The target is L-2-amino-thiazoline-4-carboxylic acid hydrolase from Pseudomonadota.

Target sequence: MSTNDLEKQLARKERDWQSMIRITHDFFHAWRKSVKDKHGEAAAKEMELAFWENVGVGTGEMYLKRGGKPEDLEQIAFTMQRASDVMGETAHMNKDGKDVLVVHTACPWMDSFRAAGLPNQCGEGCDRWFQVAAQTISPKVRVVTESQLPRGGDTCTRRFTLIG

Starting minibinder sequence: SIDEDIKALDKEIEELEELMKSASPEGAALYKVKKNLAKKAKEGMKALKKAGMDEDDAEFYIMMFKELDKFMKEYLS

Modelled complex:
Amino acid sequence: MSTNDLEKQLARKERDWQSMIRITHDFFHAWRKSVKDKHGEAAAKEMELAFWENVGVGTGEMYLKRGGKPEDLEQIAFTMQRASDVMGETAHMNKDGKDVLVVHTACPWMDSFRAAGLPNQCGEGCDRWFQVAAQTISPKVRVVTESQLPRGGDTCTRRFTLIG
Amino acid sequence: SIDEDIKALDKEIEELEELMKSASPEGAALYKVKKNLAKKAKEGMKALKKAGMDEDDAEFYIMMFKELDKFMKEYLS
Repeated sequence: MSTNDLEKQLARKERDWQSMIRITHDFFHAWRKSVKDKHGEAAAKEMELAFWENVGVGTGEMYLKRGGKPEDLEQIAFTMQRASDVMGETAHMNKDGKDVLVVHTACPWMDSFRAAGLPNQCGEGCDRWFQVAAQTISPKVRVVTESQLPRGGDTCTRRFTLIG
Repeated sequence: SIDEDIKALDKEIEELEELMKSASPEGAALYKVKKNLAKKAKEGMKALKKAGMDEDDAEFYIMMFKELDKFMKEYLS
């Protein structure tokens, strides 16, 4: 396989990946709008948060099913960073003593929520996903949001700690 | 599998189309909304398959699509 053929394949995979991110956001926002149109904004917000809670449970169960250790903060944080990477979000992990930070410096949810007429409203769902995923993995793992891009922060930063 | 999920969504879309034929105008409008959302779920599953994503990474997308479909069935009825 020539170098030119490899470059064409990588470009196609990149376009297909970007298309999938867009389709996923389109589905989420079409669904949320349908709830809003039928039941109102308060119900849409409630269902948005319930959706992220359920995805959080699923994320935590998936981590455990794959043999993840319940008190390994680095492994837990890496799993959440990886899910973020797959969704086209720009994230990285930092250690801070025994704690671990997951830091987003850019996120397409900011743009898709703005396009949906809900500027700066992506943060609460993301917080719920992190919190519920961690709680599903272990009641001793806590996640605290220290900053959010939609609240004017330079990052979305979540701190994972062991309690107890 | 993704293929099984696509088949299930095709069946759901077919069922919604049949329901629309005999529904009141209000009922048909609701079934149309549900059909359009099921089509978006199918579009997502097909895009996931086309992207050729590793199965572990794809599982996150599949989980999201299934949760949206579940909520659609429960809260837009």

Every structure and every effect on binding described here comes from computation rather than experiment.

## Round 1: F65W and L68I

With F65W and L68I, the binder is predicted to bind far worse. Both residues lie on its third helix. W65 still packs against target T24 and F27 and adds a hydrogen bond to T24, while I68 keeps the leucine's aromatic partners, target F27, F28, W31 and F51. Elsewhere, binder K40 and K50 lose their salt bridges to target D26 and D16, so the new shapes may shift how the binder sits. The starting design remains the incumbent.

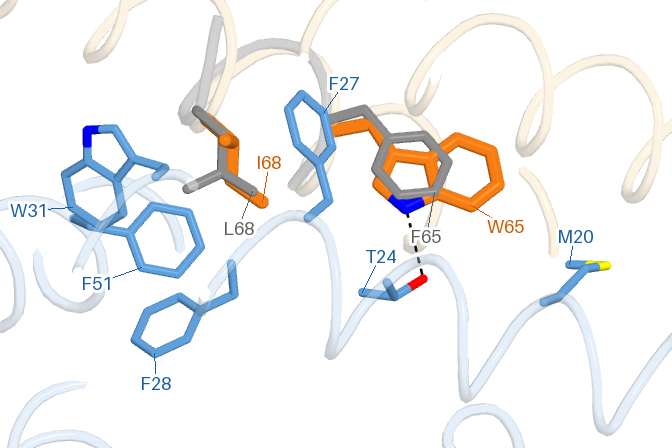
F65W and L68I near target T24, F27, F28, W31 and F51, with old side chains gray, new ones orange and target residues blue. Each close-up shows one of several predicted models, with close polar atoms joined by dashes; a bond that most other predictions lack is treated as absent in the text.

## Round 2: L30Y, D56Y and Y61F

L30Y, D56Y and Y61F together are expected to hurt greatly. Originally, binder L30 rests against target K38, D56 forms a salt bridge with target R66, and Y61 hydrogen-bonds to the backbone of target V86. The changes remove the charge and the hydroxyl suited to those polar links, but the variant cannot be placed reliably, so the cause is unresolved.

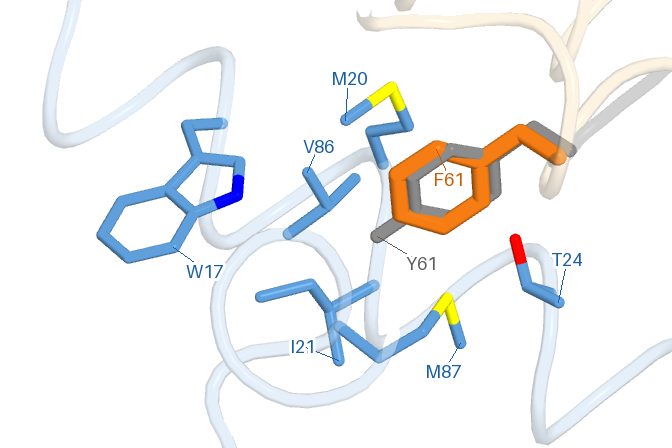
Y61F beside target M20, T24, V86 and M87.

## Round 3: A41N, E43R and L68G

Predicted binding is much weaker with A41N, E43R and L68G, and no dependable arrangement of the complex emerges. In the incumbent, A41 and E43 on the second helix touch target F27 and I23 respectively. Glycine at binder position 68 would leave a gap among the target's aromatic rings and could loosen the helix, a plausible but unisolated cause.

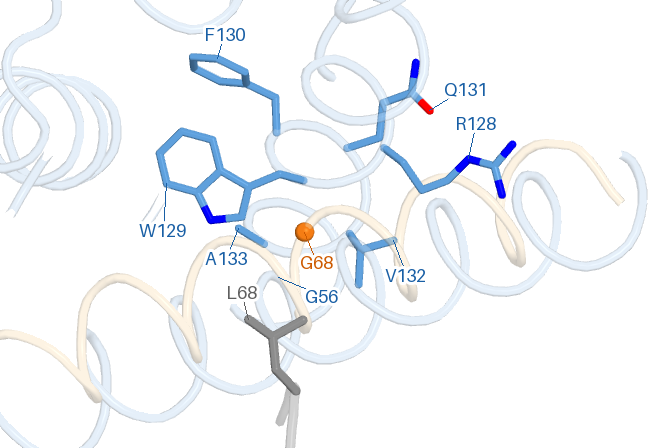
L68G, with the variant overlaid on the earlier design's pose and target W129 and F130 among the residues drawn.

## Round 4: F65L and D69H

F65L and D69H make the modelled interaction weaker. The smaller L65 reaches target F27 but no longer T24, and H69 only grazes F27, as the aspartate did. Binder Y61 trades its hydrogen bond to the target V86 backbone for one to T24, and binder L48 leaves target M20. Leucine may fill this space less well than phenylalanine.

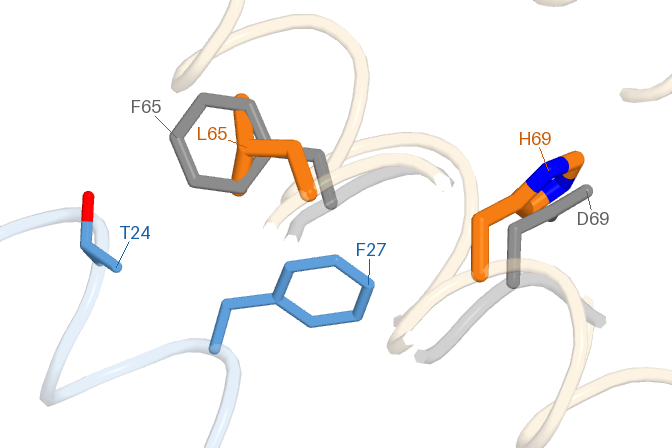
F65L and D69H next to target T24 and F27.

## Round 5: L37M, F65Y and S77T

A variant carrying L37M, F65Y and S77T is predicted to bind worse. M37 keeps target F27 and W31 but loses A30, and the terminal T77 gives up a faint contact with target K38. Y65 adds a hydrogen bond to target T24, while binder K40 loses its salt bridge and Y75 its backbone bond to target H39. As in round 1, a new bond to T24 comes with losses elsewhere.

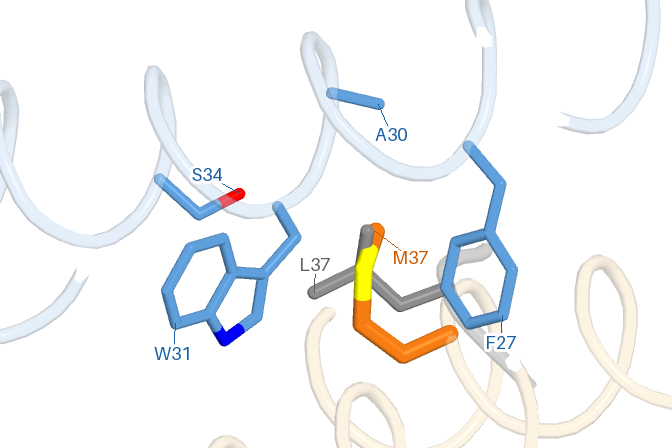
L37M among target F27, A30, W31 and S34.

## Round 6: A47S, Y61M and L76T

The combination of A47S, Y61M and L76T is expected to hurt severely. In the incumbent, A47 and Y61 both cover target M20, and L76, in the binder's tail, lies against target S34, V35 and K38. Serine and threonine bring hydroxyls to nonpolar contacts, and methionine replaces a ring. Any of these could matter, since the variant's position is too uncertain to show its contacts.

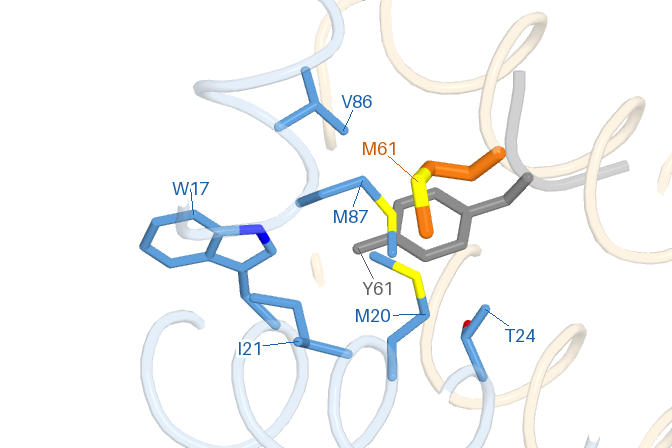
Y61M near target M20, T24, V86 and M87.

## Round 7: K40F and K50Y

When K40F and K50Y are introduced, the modelled interaction gets much weaker. Both lysines on the second helix had paired with target aspartates. F40 packs on target D26, F27 and A30 but cannot form a salt bridge, and Y50 only brushes target K13 and D16. Aromatic rings appear to be poor substitutes for positive charge beside these acids.

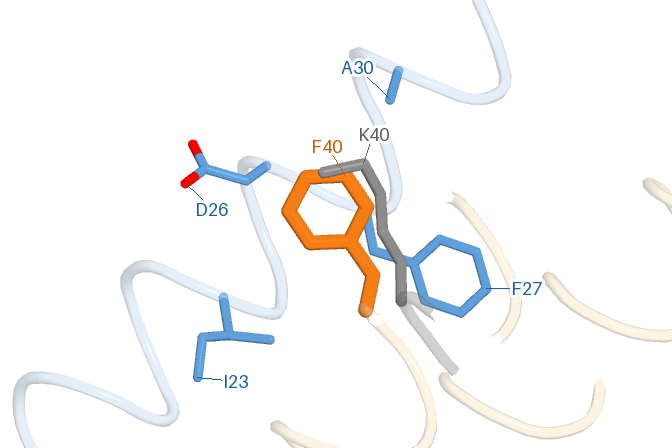
K40F facing target I23, D26, F27 and A30.

## Round 8: A51V and F60Y

A51V and F60Y yield a design that is predicted to bind better. V51, at the end of the second helix, keeps the contact with target D16 and gains a backbone hydrogen bond to target K13. On the third helix, F60 had touched target V55, A83, M87 and W129, whereas Y60 lies against M62 and A83. The gain may reflect better seating at this end of the binder, though neither change is tested alone. Both are carried forward in the new incumbent.

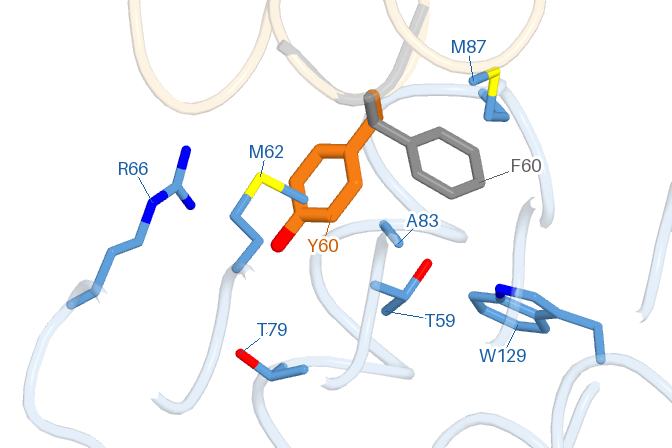
F60Y amid target M62, R66, A83, M87 and W129.

## Round 9: K40E, K50R and E59R

With K40E, K50R and E59R, predicted binding is far weaker. E40 loses target A30 and puts an acid near target D26. R50 makes a backbone hydrogen bond to target K13 but drops the salt bridge to D16. R59 still packs on target M62, yet now sets a positive charge beside target R66, the glutamate's former partner. Poorer charge matching is a likely explanation.

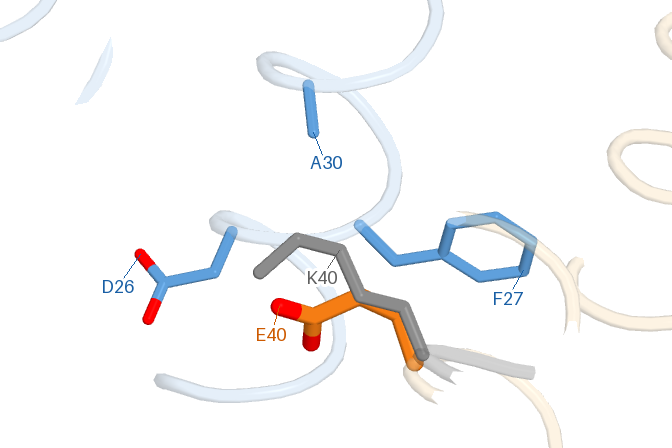
K40E alongside target D26, F27 and A30.

## Round 10: E59R, E67V and F71N

E59R, this time with E67V and F71N, is expected to hurt a great deal. R59 again faces the like charge of target R66. V67 preserves the packing on target F51, N54 and V55 but cannot make the glutamate's hydrogen bond to N54. The small, polar N71 retains target W31 and M47 while losing A50, F51 and N54. Repulsion and thinner packing could both contribute.

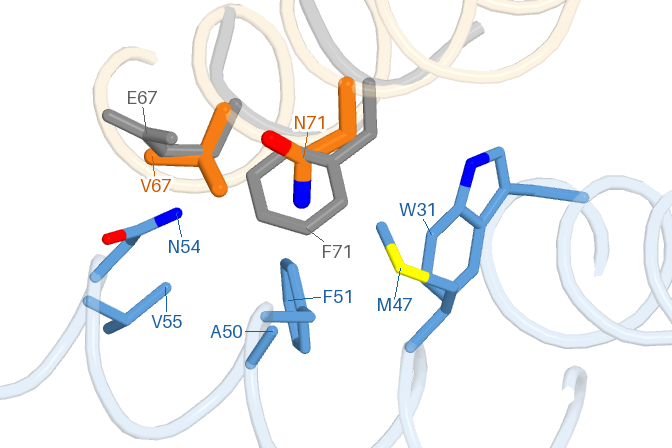
E67V and F71N near target W31, M47, A50, F51, N54 and V55.

## Round 11: A41Y, D56E and M72T

The modelled interaction gets stronger with A41Y, D56E and M72T. Y41 offers target F27 an aromatic ring in place of a methyl group. E56 keeps the packing and backbone hydrogen bond with target R66 but not the salt bridge, while binder Y60 gains a hydrogen bond to that arginine. T72, like the methionine, scarcely meets target W31. Fuller coverage of F27 may be the benefit, although the contacts do not settle it. All three changes enter the incumbent.

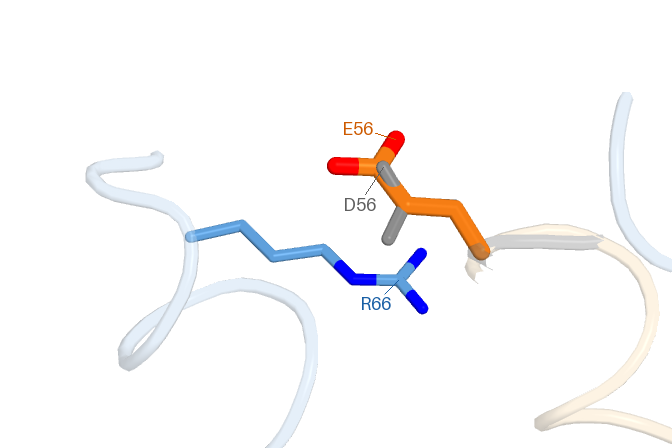
D56E beside target R66.

## Round 12: E43W, Y61V and K70Q

E43W, Y61V and K70Q leave predicted binding about the same. Binder positions 43 and 70 are marginal to the interface before and after. V61 keeps only target M20, giving up T24, V86 and M87. Binder Y60 meanwhile leaves target M62 and R66 for V55 and M87, which may compensate for the missing ring. The incumbent stays.

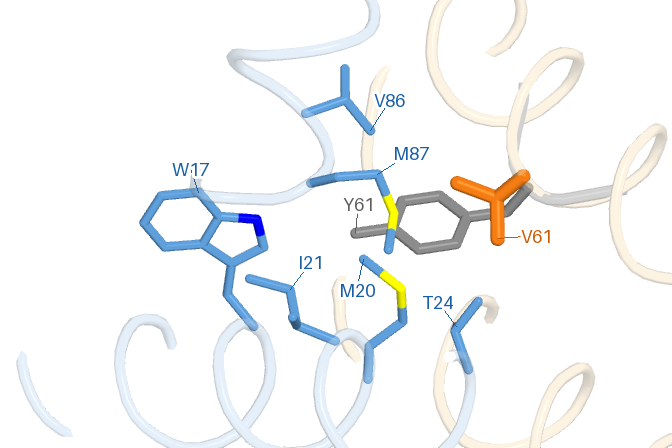
Y61V near target M20, T24, V86 and M87.

## Round 13: M63K and F65P

The binder is predicted to bind much worse with M63K and F65P, and has no trustworthy placement on the target. M63 had lain along target G58, T59 and M62, and F65 against target M20, T24 and F27. Lysine brings charge to a largely nonpolar contact, and proline, which lacks a backbone NH, probably disrupts the helix that carries most of the interface.

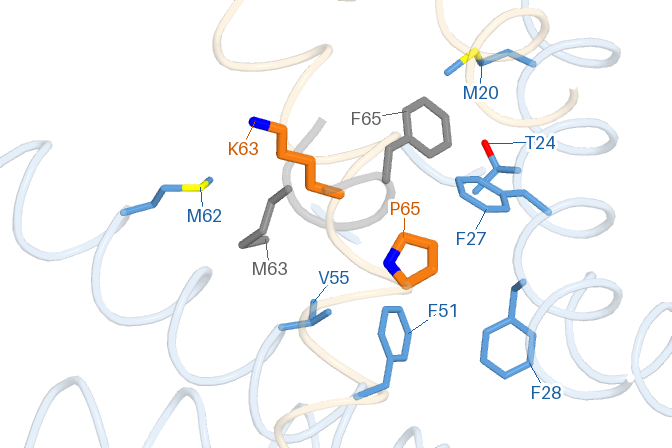
M63K and F65P, with the variant overlaid on the earlier design's pose, near target T24, F27, V55 and M62.

## Round 14: E56D and Y75H

E56D and Y75H are expected to make little difference. D56 restores the salt bridge to target R66 as binder Y60 loses its hydrogen bond there, possibly an even exchange. H75 packs on target M47 and keeps the bond to target H39, which uses the binder's backbone and so need not depend on tyrosine. Neither change is retained.

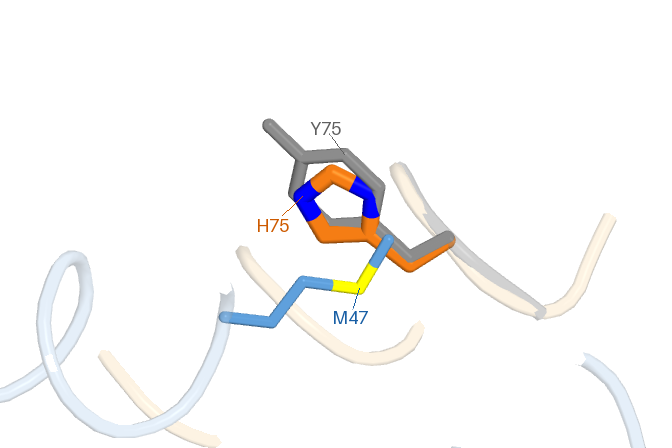
Y75H against target M47.

## Round 15: L30M, L48N and E56M

Predicted binding becomes far weaker with L30M, L48N and E56M. The incumbent's L30 hardly reaches target K38, but L48 packs on target M20 and E56 sits against target R66. Asparagine is a poor match for a methionine surface, and, as in round 2, position 56 loses its acid. These remain possible causes only, because the complex is not modelled with confidence.

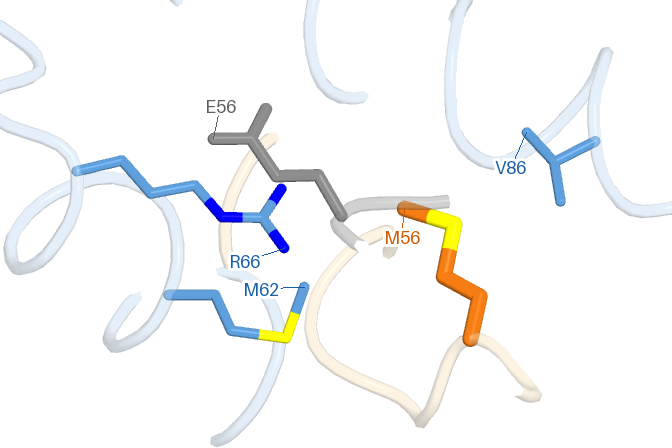
E56M, with the variant overlaid on the earlier design's pose, near target M62, R66 and V86.

## Round 16: N36F, L68I and F71L

With N36F, L68I and F71L, the modelled interaction is essentially unchanged. F36 reaches target A30 from a position that had no stable contact, while L71 keeps target W31 and F51 but loses A50 and N54. I68 retains all the leucine's aromatic partners. Its tolerance here suggests that F65W, or the pairing, caused the loss in round 1. The incumbent is kept.

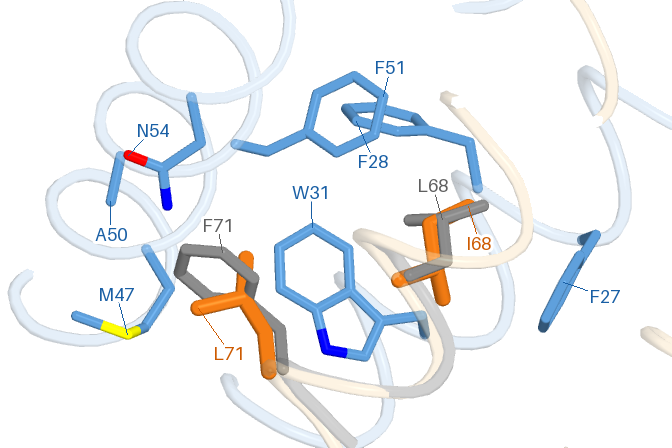
L68I and F71L among target F27, F28, W31 and F51.

## Round 17: Y61F and M64E

Y61F and M64E give a variant predicted to bind about as well as the incumbent, which stays. F61 keeps the tyrosine's packing without its hydrogen bond to target V86, so that bond seems dispensable. E64 lies against target F51, W52 and M87, exchanging W109 for V55. A charge in such nonpolar surroundings would usually be costly, and the contacts do not explain its tolerance.

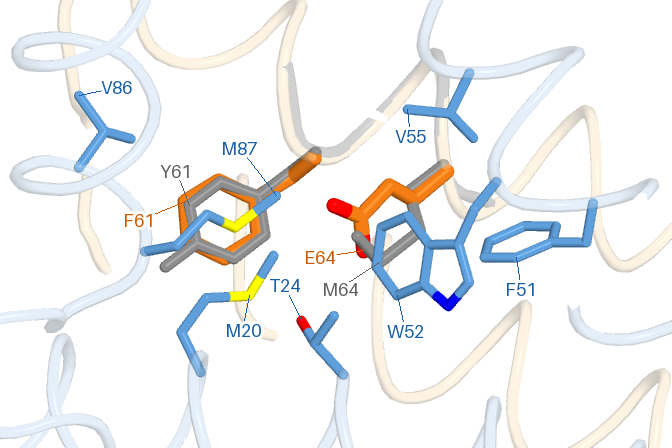
Y61F and M64E near target M20, F51, W52, V86 and M87.

## Round 18: K40R and S77N

K40R and S77N are expected neither to help nor to hurt appreciably. R40 preserves the lysine's positive charge and its packing on target F27 and A30, while N77 loses only a glancing contact with target K38. Neither change is adopted.

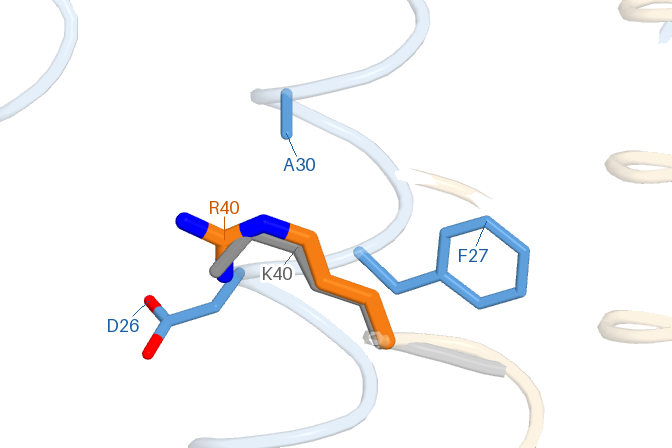
K40R facing target D26, F27 and A30.

## What the predictions favor

The best design overall is that of round 11, which carries A41Y, A51V, D56E, F60Y and M72T and is predicted to bind far better than the start.

Final sequence: SIDEDIKALDKEIEELEELMKSASPEGAALYKVKKNLAKKYKEGMKALKKVGMDEEDAEYYIMMFKELDKFTKEYLS

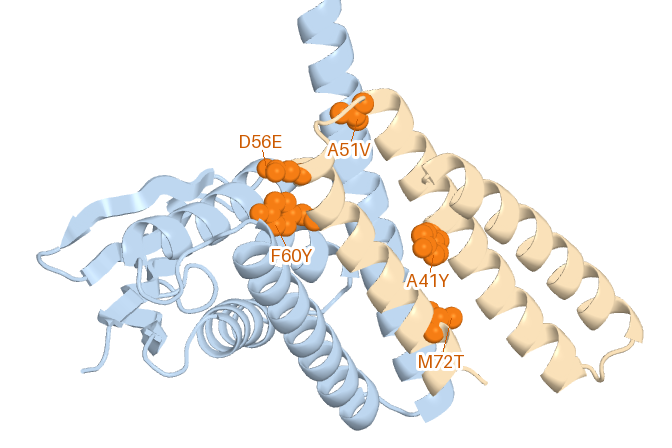
The whole final complex, with the target pale blue, the binder pale orange and side chains that differ from the start as orange spheres.

Because changes are always made in groups, preferences at single positions are inferences. The predictions favor an unbroken third helix that lays mostly nonpolar side chains across target M20, F27, W31, F51 and M87. Every replacement of binder F65 belongs to a variant with weaker predicted binding. Position 68 accepts leucine or isoleucine, and position 71 phenylalanine or leucine, while 61 and 64 are more permissive than their contacts suggest. On the second helix, binder L37 and Y41 cover target F27, and L48 covers M20. V51 and Y60 are favored as a pair.

Around this core, the predictions favor complementary charge: acids at binder positions 56 and 59 near target R66, lysine at 50 opposite target D16, and lysine or arginine at 40 near target D26. They disfavor arginine at binder position 59, proline or glycine within the third helix, and small polar replacements for the packing residues at 48, 71 and 76.